Client: What makes this site chemically awkward for a binder?

Consultant: It mixes grease with charge. The target offers an oily patch, including Leu46, Val49, Leu87 and Phe88, but acids (Asp84, Asp90, Glu91) sit among those residues, with the bases Lys5 and Lys80 nearby. A binder must bury hydrophobic side chains without leaving charges badly matched.

Client: The target is a PqqD family protein from a Deltaproteobacteria bacterium, and the binder is a nanobody of 116 residues. Each chain is numbered sequentially as shown.
Target sequence: MRKHKMAELGKIYRRNDNFVFRQIEGETILVPIRGNVGDLDCIYSLNPVGALVWEHLDGSQDLGAIKNRIAAEYDIADDKAETDLLLFIDEMKTIAAVMIPSL
Starting nanobody: QVQLQESGGGLVQAGGSLRLSCAASGNIFKDLSMGWYRQAPGKEREFVAGISHLMIRIADSVKGRFTISRDNAKNTVYLQMNSLKPEDTAVYYCAALNYSKDEEYWGQGTQVTVSS

Predicted starting complex, target first:
């Protein structure tokens, strides 16, 4: 495992309350509800693994714990679970859908 | 190094359909967030749709009309464009982003022209 990725797996994030989460017809949708987060002109659809990650971004679990849950629940190789998770987190940070927990 | 090649553009009447393809070369396709952007004459480039392994993002202006999909075996991303309007006329660009390395890759673009 690369040292940089191990440092990222120790980080903790929580969902931004300005995104609402809805499940519609087996599809998970994130919708920003304020003009200061995300791109209000876009719809965000998560697959089941993405929905699992979103559910566990609760401000108390680090990304390593979430990666392990992905790998265990979906029988996915550790490297793939890690890669998919970190890309997803980068995307969430870009649209301000996740944040560092308050002190 | 990633190279992106768009195809499938052309001239189509309003109400018609086109399917754009973006073939990616290189061995890091699976680690990228892929997307489509468009630029009409005299306008800034705007986001249309994006896809990664866990998420799809689609612009409201094309929601319900455009669909993005991915074929990992072919290293290809598609944009299915239905119910086309003259306002969809633009050069469509494929893009690939690697946020962890702050890298972005762009295709040369394909012209879509929707006549009334």
């Amino acid at each position: 495992m690369r040292k940089h990725k191990m440092a990222e797996l120790g980080k903790i994030y929580r969902r931004n309350d300005n995104f609402v989460f809805r499940q519609i017809e087996g599809e998970t949708i994130l919708v920003p509800i304020r003009g200061n987060v995300g791109d209000l002109d876009c719809i965000y659809s998560l697959n089941p693994v993405g929905a699992l990650v979103w559910e566990h971004l609760d401000g108390s679990q680090d990304l390593g714990a979430i990666k392990n849950r992905i790998a265990a629940e979906y029988d996915i190789a550790d490297d793939k679970a890690e890669t998919d998770l970190l890309l997803f987190i980068d995307e969430m940070k870009t649209i301000a859908a996740v944040m560092i927990p308050s002190l | 190094q990633v190279q992106l090649q768009e195809s499938g553009g052309g001239l189509v009447q309003a109400g018609g359909s086109l399917r754009l393809s973006c073939a990616a070369s290189g061995n890091i396709f699976k680690d990228l967030s892929m997307g489509w952007y468009r630029q009409a004459p005299g306008k800034e480039r705007e986001f249309v749709a994006g896809i990664s392994h866990l998420m799809i993002r689609i612009a409201d202006s094309v929601k319900g009309r455009f669909t993005i999909s991915r074929d990992n075996a072919k290293n290809t991303v598609y944009l299915q464009m239905n119910s086309l309007k003259p306002e969809d006329t633009a050069v469509y660009y494929c893009a690939a982003l690697n946020y962890s390395k702050d890298e972005e890759y762009w295709g040369q673009g394909t012209q879509v022209t929707v006549s009334s």

Consultant: Everything here, poses and outcomes alike, is a structure model's opinion of the interface; nothing was measured at a bench. In the starting model, the nanobody's CDR2 runs along the target's strand residues, pairing backbone to backbone with Ile43, Ser45 and Asn47. Its Leu54 and Met55 reach the oily patch, while CDR1 and CDR3 lie near the acids. All mutations below are in the nanobody.

Client: First trial: Met55Ser and Ala59Asn in CDR2, with Tyr99Trp in CDR3. Is this combination likely to be harmful to binding?

Consultant: Yes, very harmful by prediction, so the parent sequence stays as it is. Met55 had been packing against the target's Tyr44, Leu46, Phe88, Glu91 and Met92, and Tyr99 against Asp90 and Glu91. The model finds no dependable placement for the triple mutant. Serine is small and polar, so a lost hydrophobic anchor is a plausible cause, but the three changes can't be separated.

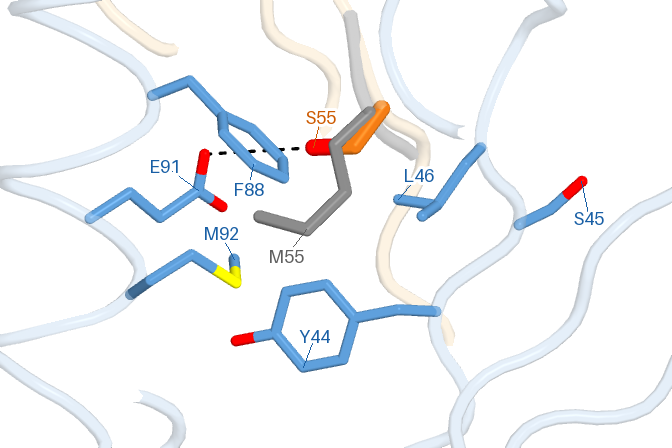
Met55Ser, with the old side chain in gray, the new one in orange and target residues including Tyr44, Leu46, Phe88 and Met92 in blue. Throughout, dashed lines are the polar contacts of just the one model drawn; the text counts only contacts that most of the models share.

Client: Next, Leu32Phe in CDR1 and Leu54Asn in CDR2. Would you be able to tell me whether the pair damages the interface?

Consultant: Yes, binding is predicted to suffer badly, and neither mutation is kept. Leu54 packs on the target's Val49, Gly50, Asp84 and Phe88. Asn54 keeps the backbone pairing with Asn47 and adds a hydrogen bond there, but retains only Phe88 from that packing. Ser33 also loses its hydrogen bond to Glu91. Probably a polar amide is a poor substitute for leucine in an oily pocket, though Leu32Phe may contribute.

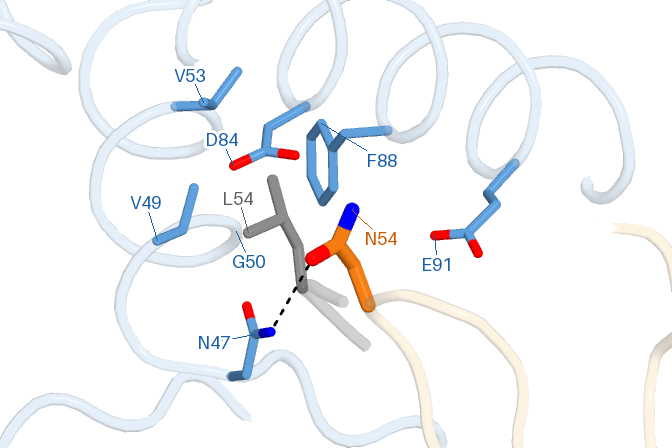
Leu54Asn beside target residues Asn47, Val49, Gly50, Asp84 and Phe88.

Client: His53Gln in CDR2, with Tyr99Phe and Ser100Glu in CDR3: how does predicted binding shift, if at all?

Consultant: It shifts upward, and all three mutations enter the parent sequence. Gln53 repeats the contacts of His53: a backbone hydrogen bond to the target's Asn47 and packing on Asp84. Phe99 still packs on Asp90 and Glu91 and now reaches Leu87 as well. Glu100 forms a salt bridge with Lys5, where Ser100 made only slight contact near Asp90. The new oily and charged contacts both suit their partners, but the trial doesn't say which mattered more.

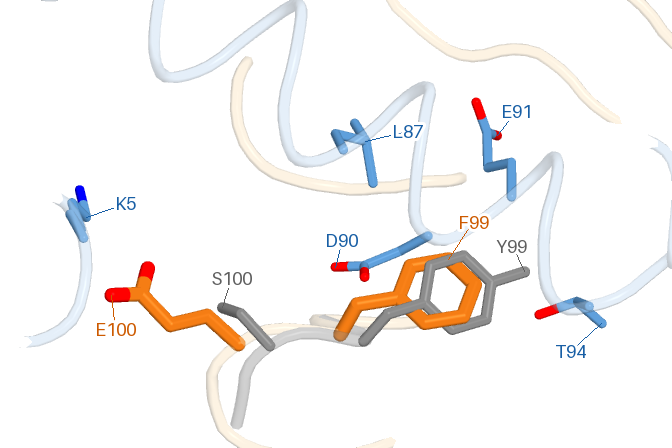
Tyr99Phe and Ser100Glu near target residues Lys5, Leu87, Asp90 and Glu91.

Client: Now Ile56Thr and Ile58Tyr in CDR2, plus Glu100Ala in CDR3. Does this variant hold on to the target more tightly?

Consultant: Seemingly not; its predicted grip loosens, and the parent sequence is unchanged. Residues 56 and 58 keep their backbone pairing with the target's Ser45 and Ile43. What visibly disappears is the salt bridge from Glu100 to Lys5, since alanine carries no charge. That may explain the loss, but the two CDR2 mutations could share the blame.

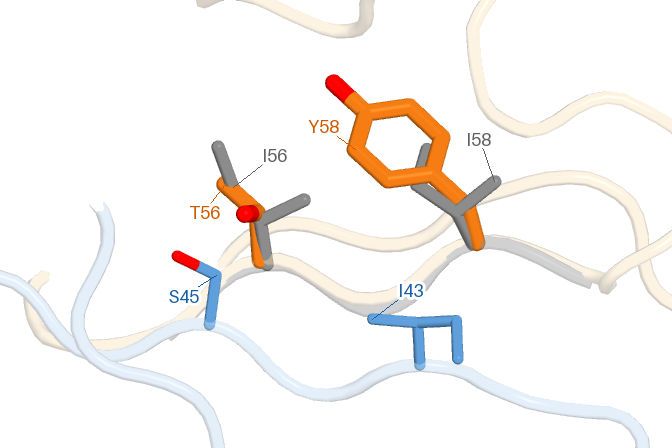
Ile56Thr and Ile58Tyr alongside target residues Ile43 and Ser45.

Client: Lys30Arg in CDR1 together with Ile56Thr in CDR2. Does that sacrifice binding strength?

Consultant: No, predicted strength improves, and both mutations join the parent sequence. Lys30 had no steady contact with the target. Arg30 forms a salt bridge with Asp84 and packs on Asp84 and Lys80, despite sitting close to that lysine's like charge. Thr56 keeps the backbone pairing with Ser45. The new contacts point towards Arg30 as the likelier source of the gain, but the pair was tried together.

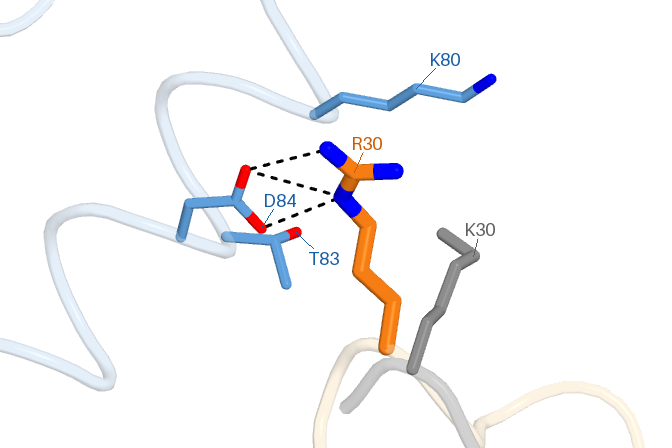
Lys30Arg near target residues Lys80, Thr83 and Asp84.

Client: Thr56Glu and Ala59Ser, both in CDR2. Are they likely to be harmful to binding?

Consultant: No, likely neutral by prediction, and the parent sequence keeps Thr56 and Ala59. Glu56 holds the same backbone pairing with the target's Ser45, and Ser59 still only grazes Asp41 and Cys42. Neither side chain gains a listed contact, which fits the flat result.

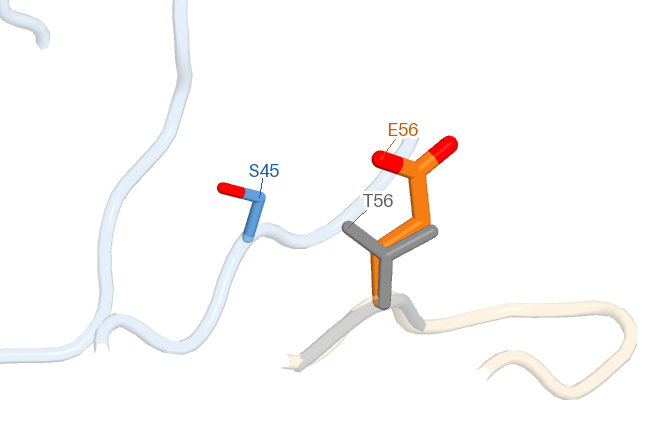
Thr56Glu beside target residue Ser45.

Client: Arg30Tyr in CDR1, with Arg57Leu and Ala59Met in CDR2. Would you be able to tell me whether these damage the interface?

Consultant: Yes, predicted binding suffers severely, and none is adopted. Tyr30 packs on the target's Thr83 and Asp84 and hydrogen-bonds to Asp84, but the salt bridge is gone, as is the packing on Lys80. Leu57 still packs on Tyr44, and Met59 makes only the light contacts of Ala59. Elsewhere, Ser52 loses Leu87 and Asp60 loses its packing on Asp41. Losing arginine's charge beside Asp84 probably hurts, but it needn't account for the whole drop.

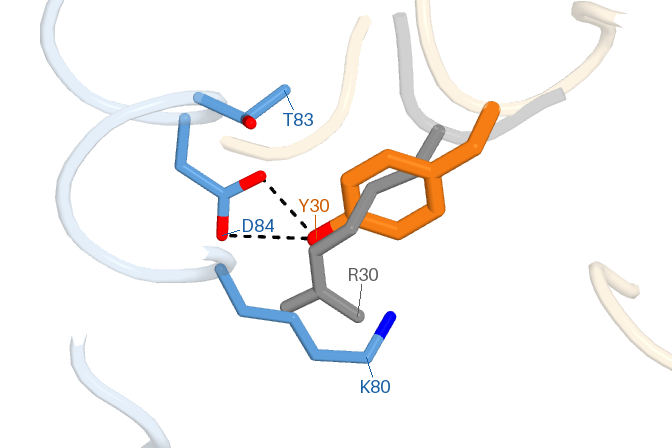
Arg30Tyr near target residues Lys80, Thr83 and Asp84.

Client: How does binding shift with Leu54Glu and Ala59Lys in CDR2 and Phe99Tyr in CDR3?

Consultant: It shifts downward in the prediction, so the parent sequence stands. Glu54 still touches the oily residues around Leu54's site, but its negative charge now lies close to the target's Asp84. Lys59 gains salt bridges with Asp39 and Asp41, and Tyr99 packs on the same residues as Phe99. Arg30 loses its packing on Lys80 and Asp84. Like charges at Asp84 are a reasonable suspect, and the new lysine bridges evidently don't make up the deficit.

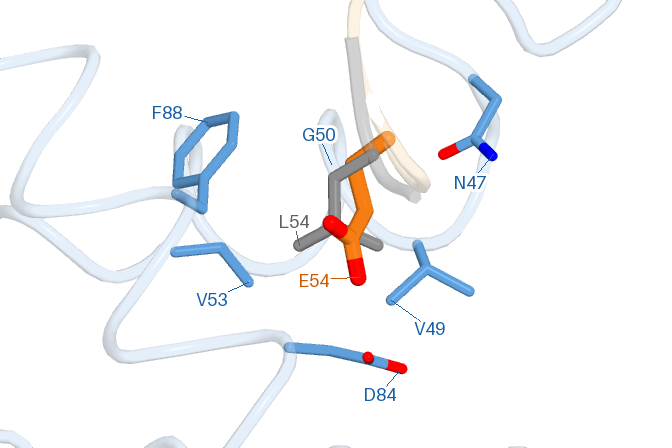
Leu54Glu among target residues Asn47, Val49, Gly50, Asp84 and Phe88.

Client: Arg30Ser in CDR1, with Met55Lys and Ile58Tyr in CDR2. Does this variant hold on more tightly?

Consultant: Seemingly not; its predicted grip loosens drastically, and the parent sequence is retained. The model can't settle on a pose, so there are no new contacts to read. At stake were Arg30's salt bridge with Asp84, Met55's broad packing around Leu46 and Phe88, and Ile58's backbone pairing with Ile43. A charged lysine is likely a poor fit for Met55's oily surroundings, though the trial doesn't isolate it.

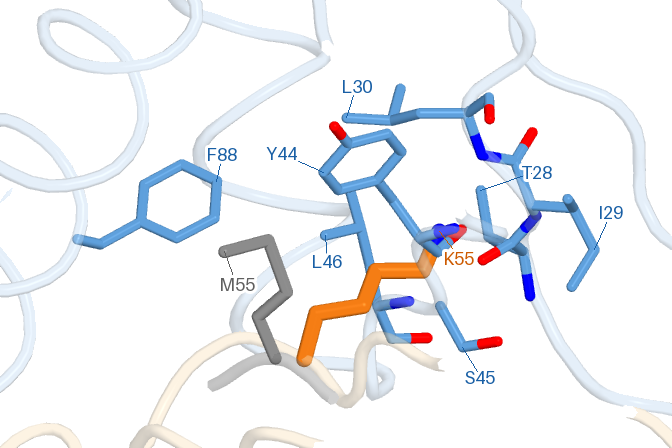
Met55Lys laid onto the earlier design's pose, with target residues Tyr44, Leu46 and Phe88.

Client: Ser52Met and Leu54Ala in CDR2, and Glu100Leu in CDR3. Does the trio sacrifice binding strength?

Consultant: Yes, a great deal of it is sacrificed, by prediction, and nothing carries forward. Again no reliable pose emerges. Ser52 had hydrogen-bonded to the target's Glu91 and packed on Leu87, Leu54 had filled its oily pocket, and Glu100 had lightly touched Met1, Arg2 and Lys5. Alanine is much smaller than leucine, so lost packing is one likely factor among three changes.

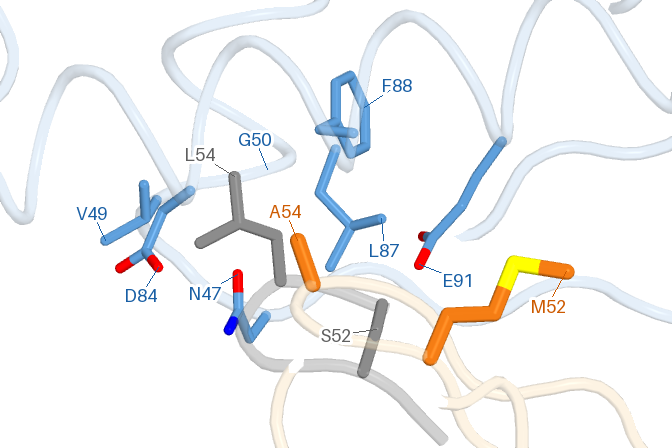
Leu54Ala and Ser52Met near target residues Val49, Asp84, Leu87, Phe88 and Glu91.

Client: Ser33Asn in CDR1, with Ser52Asn and Leu54Phe in CDR2. Is this likely to be harmful to binding?

Consultant: Yes, very harmful by prediction; the parent sequence remains. Asn33 loses the hydrogen bond to the target's Glu91, while Asn52 keeps its own but no longer packs on Leu87. Phe54 touches Leu87 but gives up Val49 and Gly50. Arg30 and Gln53 also lose packing on Asp84. Phenylalanine is oily enough, so its bulkier shape may be the difficulty, with the asparagines as possible accomplices.

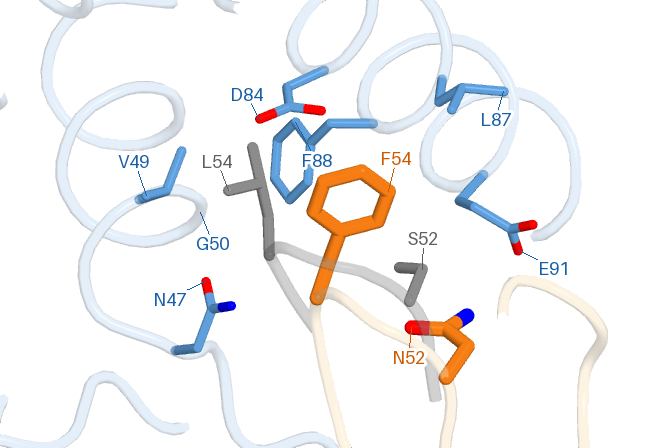
Leu54Phe and Ser52Asn near target residues Val49, Gly50, Leu87, Phe88 and Glu91.

Client: Would Gln53Asn and Leu54Arg in CDR2, with Phe99Tyr in CDR3, damage the interface?

Consultant: Yes, predicted binding suffers heavily, and the parent sequence is kept. Arg54 even gains a salt bridge with the target's Asp84 and packs on Val49, Gly50 and Phe88. Yet Asn53 loses its packing on Asp84, Tyr99 touches only Glu91, and Ser33 loses its hydrogen bond to Glu91. One attractive charge pair doesn't offset the wider losses, perhaps because arginine is costly to bury among oily residues.

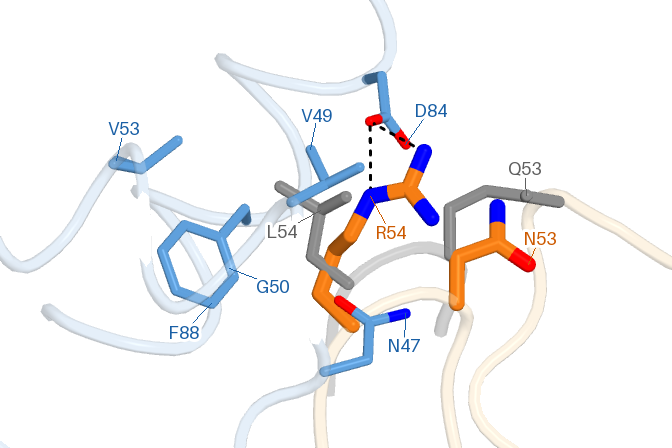
Leu54Arg and Gln53Asn near target residues Asn47, Val49, Gly50, Asp84 and Phe88.

Client: How does binding shift with Leu54Met and Arg57Met, both in CDR2?

Consultant: Downward, according to the model, so neither replaces the parent residue. Met54 keeps every contact of Leu54 and adds the target's Val53; Met57 still packs on Tyr44. The contacts therefore don't explain the loss. It is a caution that matching a contact list doesn't guarantee an equal prediction.

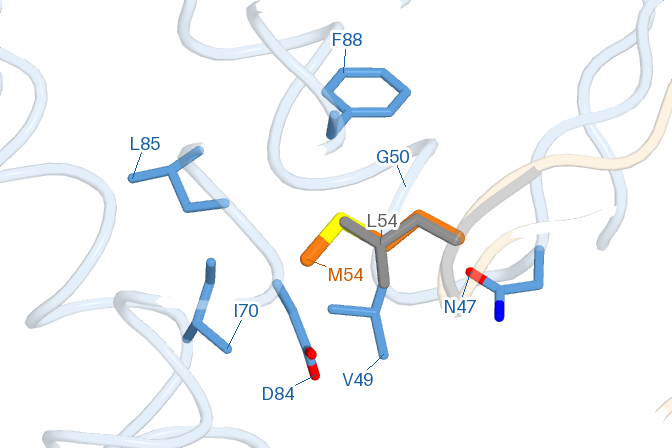
Leu54Met among target residues Asn47, Val49, Gly50, Asp84 and Phe88.

Client: Arg30Lys and Ser33Asp, both in CDR1. Does this variant hold on more tightly?

Consultant: Seemingly not; the predicted grip loosens greatly, and the parent sequence stays put. Lys30 has no steady contact with the target, so Arg30's salt bridge with Asp84 vanishes although the positive charge remains. Asp33 replaces a hydrogen bond to Glu91 with a like charge close by. That repulsion is a likely contributor, alongside the lost arginine contacts.

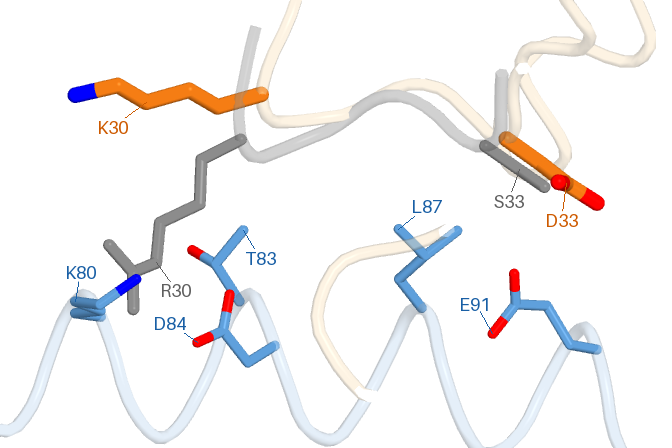
Arg30Lys and Ser33Asp near target residues Lys80, Asp84 and Glu91.

Client: Does Arg30Ser in CDR1 with Phe99Met in CDR3 sacrifice binding strength?

Consultant: Yes, the model expects a loss, and both are set aside. Ser30 only brushes the target's Lys80 and Asp84, with no salt bridge. Met99 packs on the same Leu87, Asp90 and Glu91 as Phe99. The visible loss is at position 30, where serine is short and uncharged, though an effect from losing the aromatic ring can't be excluded.

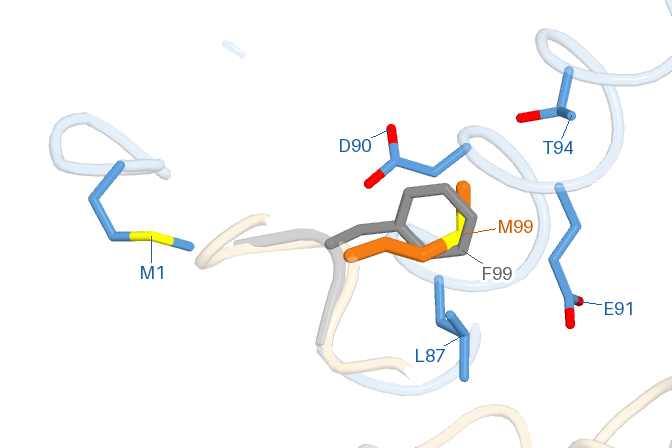
Phe99Met near target residues Met1, Leu87, Asp90 and Glu91.

Client: Ser33Tyr in CDR1, Met55His in CDR2 and Asp102Val in CDR3. Likely to be harmful to binding?

Consultant: Yes, severely so by prediction, leaving the parent sequence intact. No trustworthy pose results. Ser33's hydrogen bond to the target's Glu91 and Met55's packing were both at risk, whereas Asp102 had no steady contact to lose. Histidine is more polar than methionine and may suit the oily patch poorly, but bulky Tyr33 is an equally open suspect.

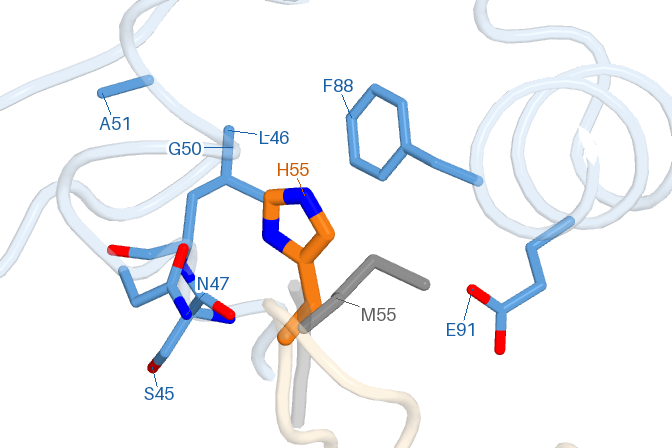
Met55His laid onto the earlier design's pose, with target residues Leu46, Phe88 and Glu91.

Client: Would Arg30Gly in CDR1, with Gln53Asn and Ile58Tyr in CDR2, damage the interface?

Consultant: Yes, predicted binding suffers badly, and the parent sequence doesn't change. Gly30 has no side chain to reach the target's Asp84 or Lys80. Asn53 keeps its backbone hydrogen bond to Asn47 and its packing on Asp84, even adding a hydrogen bond there, while Tyr58 preserves the pairing with Ile43. Ser52 loses Leu87 and Met55 loses Phe88. The missing arginine is the clearest loss, though not an isolated one.

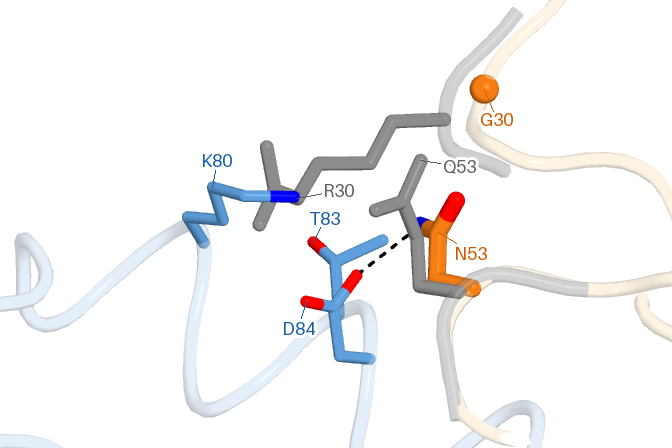
Gln53Asn and Arg30Gly near target residues Lys80, Thr83 and Asp84.

Client: How does binding shift with Gln53Asn and Thr56Tyr in CDR2 and Phe99Asn in CDR3?

Consultant: Sharply downward in the prediction, so all three are dropped. Asn53 again hydrogen-bonds to the target's Asp84, and Tyr56 gains a hydrogen bond to Glu27 and packing on Ser45. But Asn99 keeps only Leu87, losing Asp90 and Glu91, and Arg30 loses its packing on Lys80 and Asp84. Replacing an aromatic ring with a small polar side chain probably weakens the CDR3 contact, whatever the other two changes add.

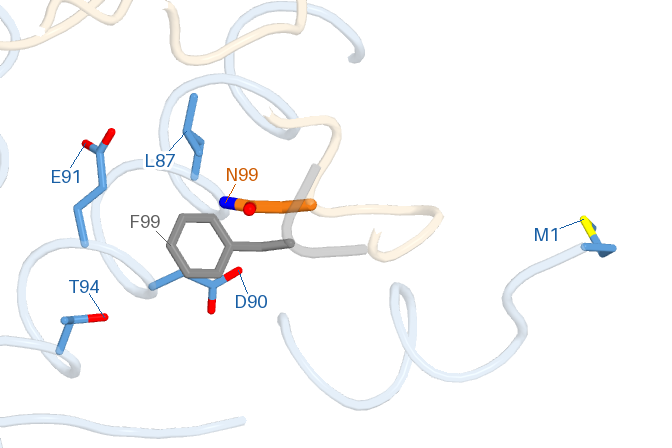
Phe99Asn near target residues Leu87, Asp90 and Glu91.

Client: Leu54Phe and Ile58Gly, both in CDR2. Does this variant hold on more tightly?

Consultant: Seemingly not; its predicted grip loosens markedly, and the parent sequence stands. Phe54 packs on the target's Val49, Asp84, Leu87 and Phe88 but loses Gly50. Gly58 keeps the backbone pairing with Ile43 yet has no side chain. Arg30 loses its packing on Lys80 and Asp84. Phenylalanine's bulk may again fit poorly, but glycine's flexibility could matter too.

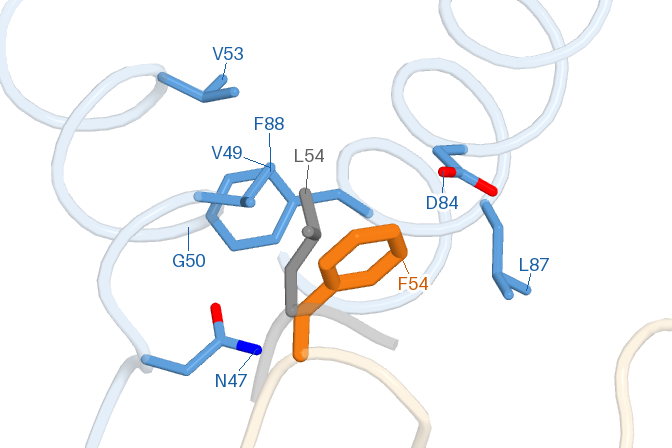
Leu54Phe among target residues Val49, Gly50, Asp84, Leu87 and Phe88.

Client: So which design is best overall?

Consultant: The parent sequence as it stood after Lys30Arg and Ile56Thr, which also carries His53Gln, Tyr99Phe and Ser100Glu. It is predicted to be far better than the starting nanobody, with a confident modelled interface.
Best design: QVQLQESGGGLVQAGGSLRLSCAASGNIFRDLSMGWYRQAPGKEREFVAGISQLMTRIADSVKGRFTISRDNAKNTVYLQMNSLKPEDTAVYYCAALNFEKDEEYWGQGTQVTVSS

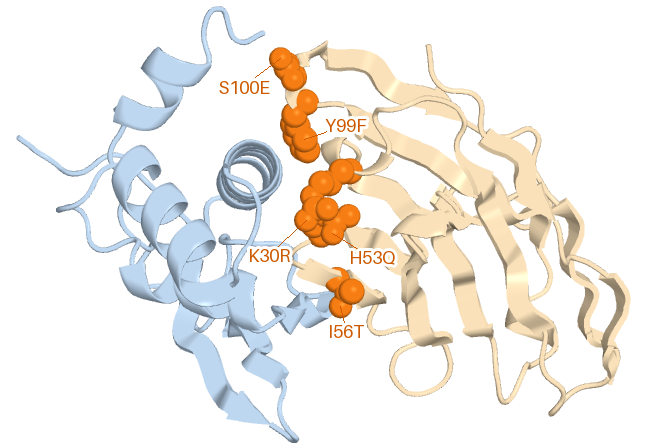
The whole final complex, with the target in pale blue, the binder in pale orange and the side chains that differ from the start as orange spheres.

Client: What does this target want from a binder?

Consultant: The predictions favor an oily CDR2 centre. Leucine at 54 outranks every trial carrying Asn, Glu, Ala, Phe, Arg or Met there, and methionine at 55 outranks those with Ser, Lys or His; only Leu54Met came without an obvious contact loss. Around that core, they favor arginine at 30, facing the target's Asp84, since trials with Tyr, Ser, Gly or Lys there all fall behind. Small serines at 33 and 52 suit the hydrogen bonds to Glu91, and an added acid at 33 is best avoided.

At 99, an aromatic, oily phenylalanine looks best. Tyrosine makes similar contacts in one trial but fewer in another, and both trials include other mutations. Glutamate at 100 can pair with Lys5, though that bridge fades to light contact in the later parent. Glutamine at 53 is favored over asparagine, again only in combinations.

Position 56 pairs through its backbone and seems tolerant: threonine and glutamate both serve. Isoleucine at 58 is the safer choice, because tyrosine and glycine appear only in losing combinations. Above all, avoid polar or charged replacements in the oily centre, and don't expect one new salt bridge or hydrogen bond to repay lost packing. Most of these mutations were tried in company, so they are leanings, not proofs.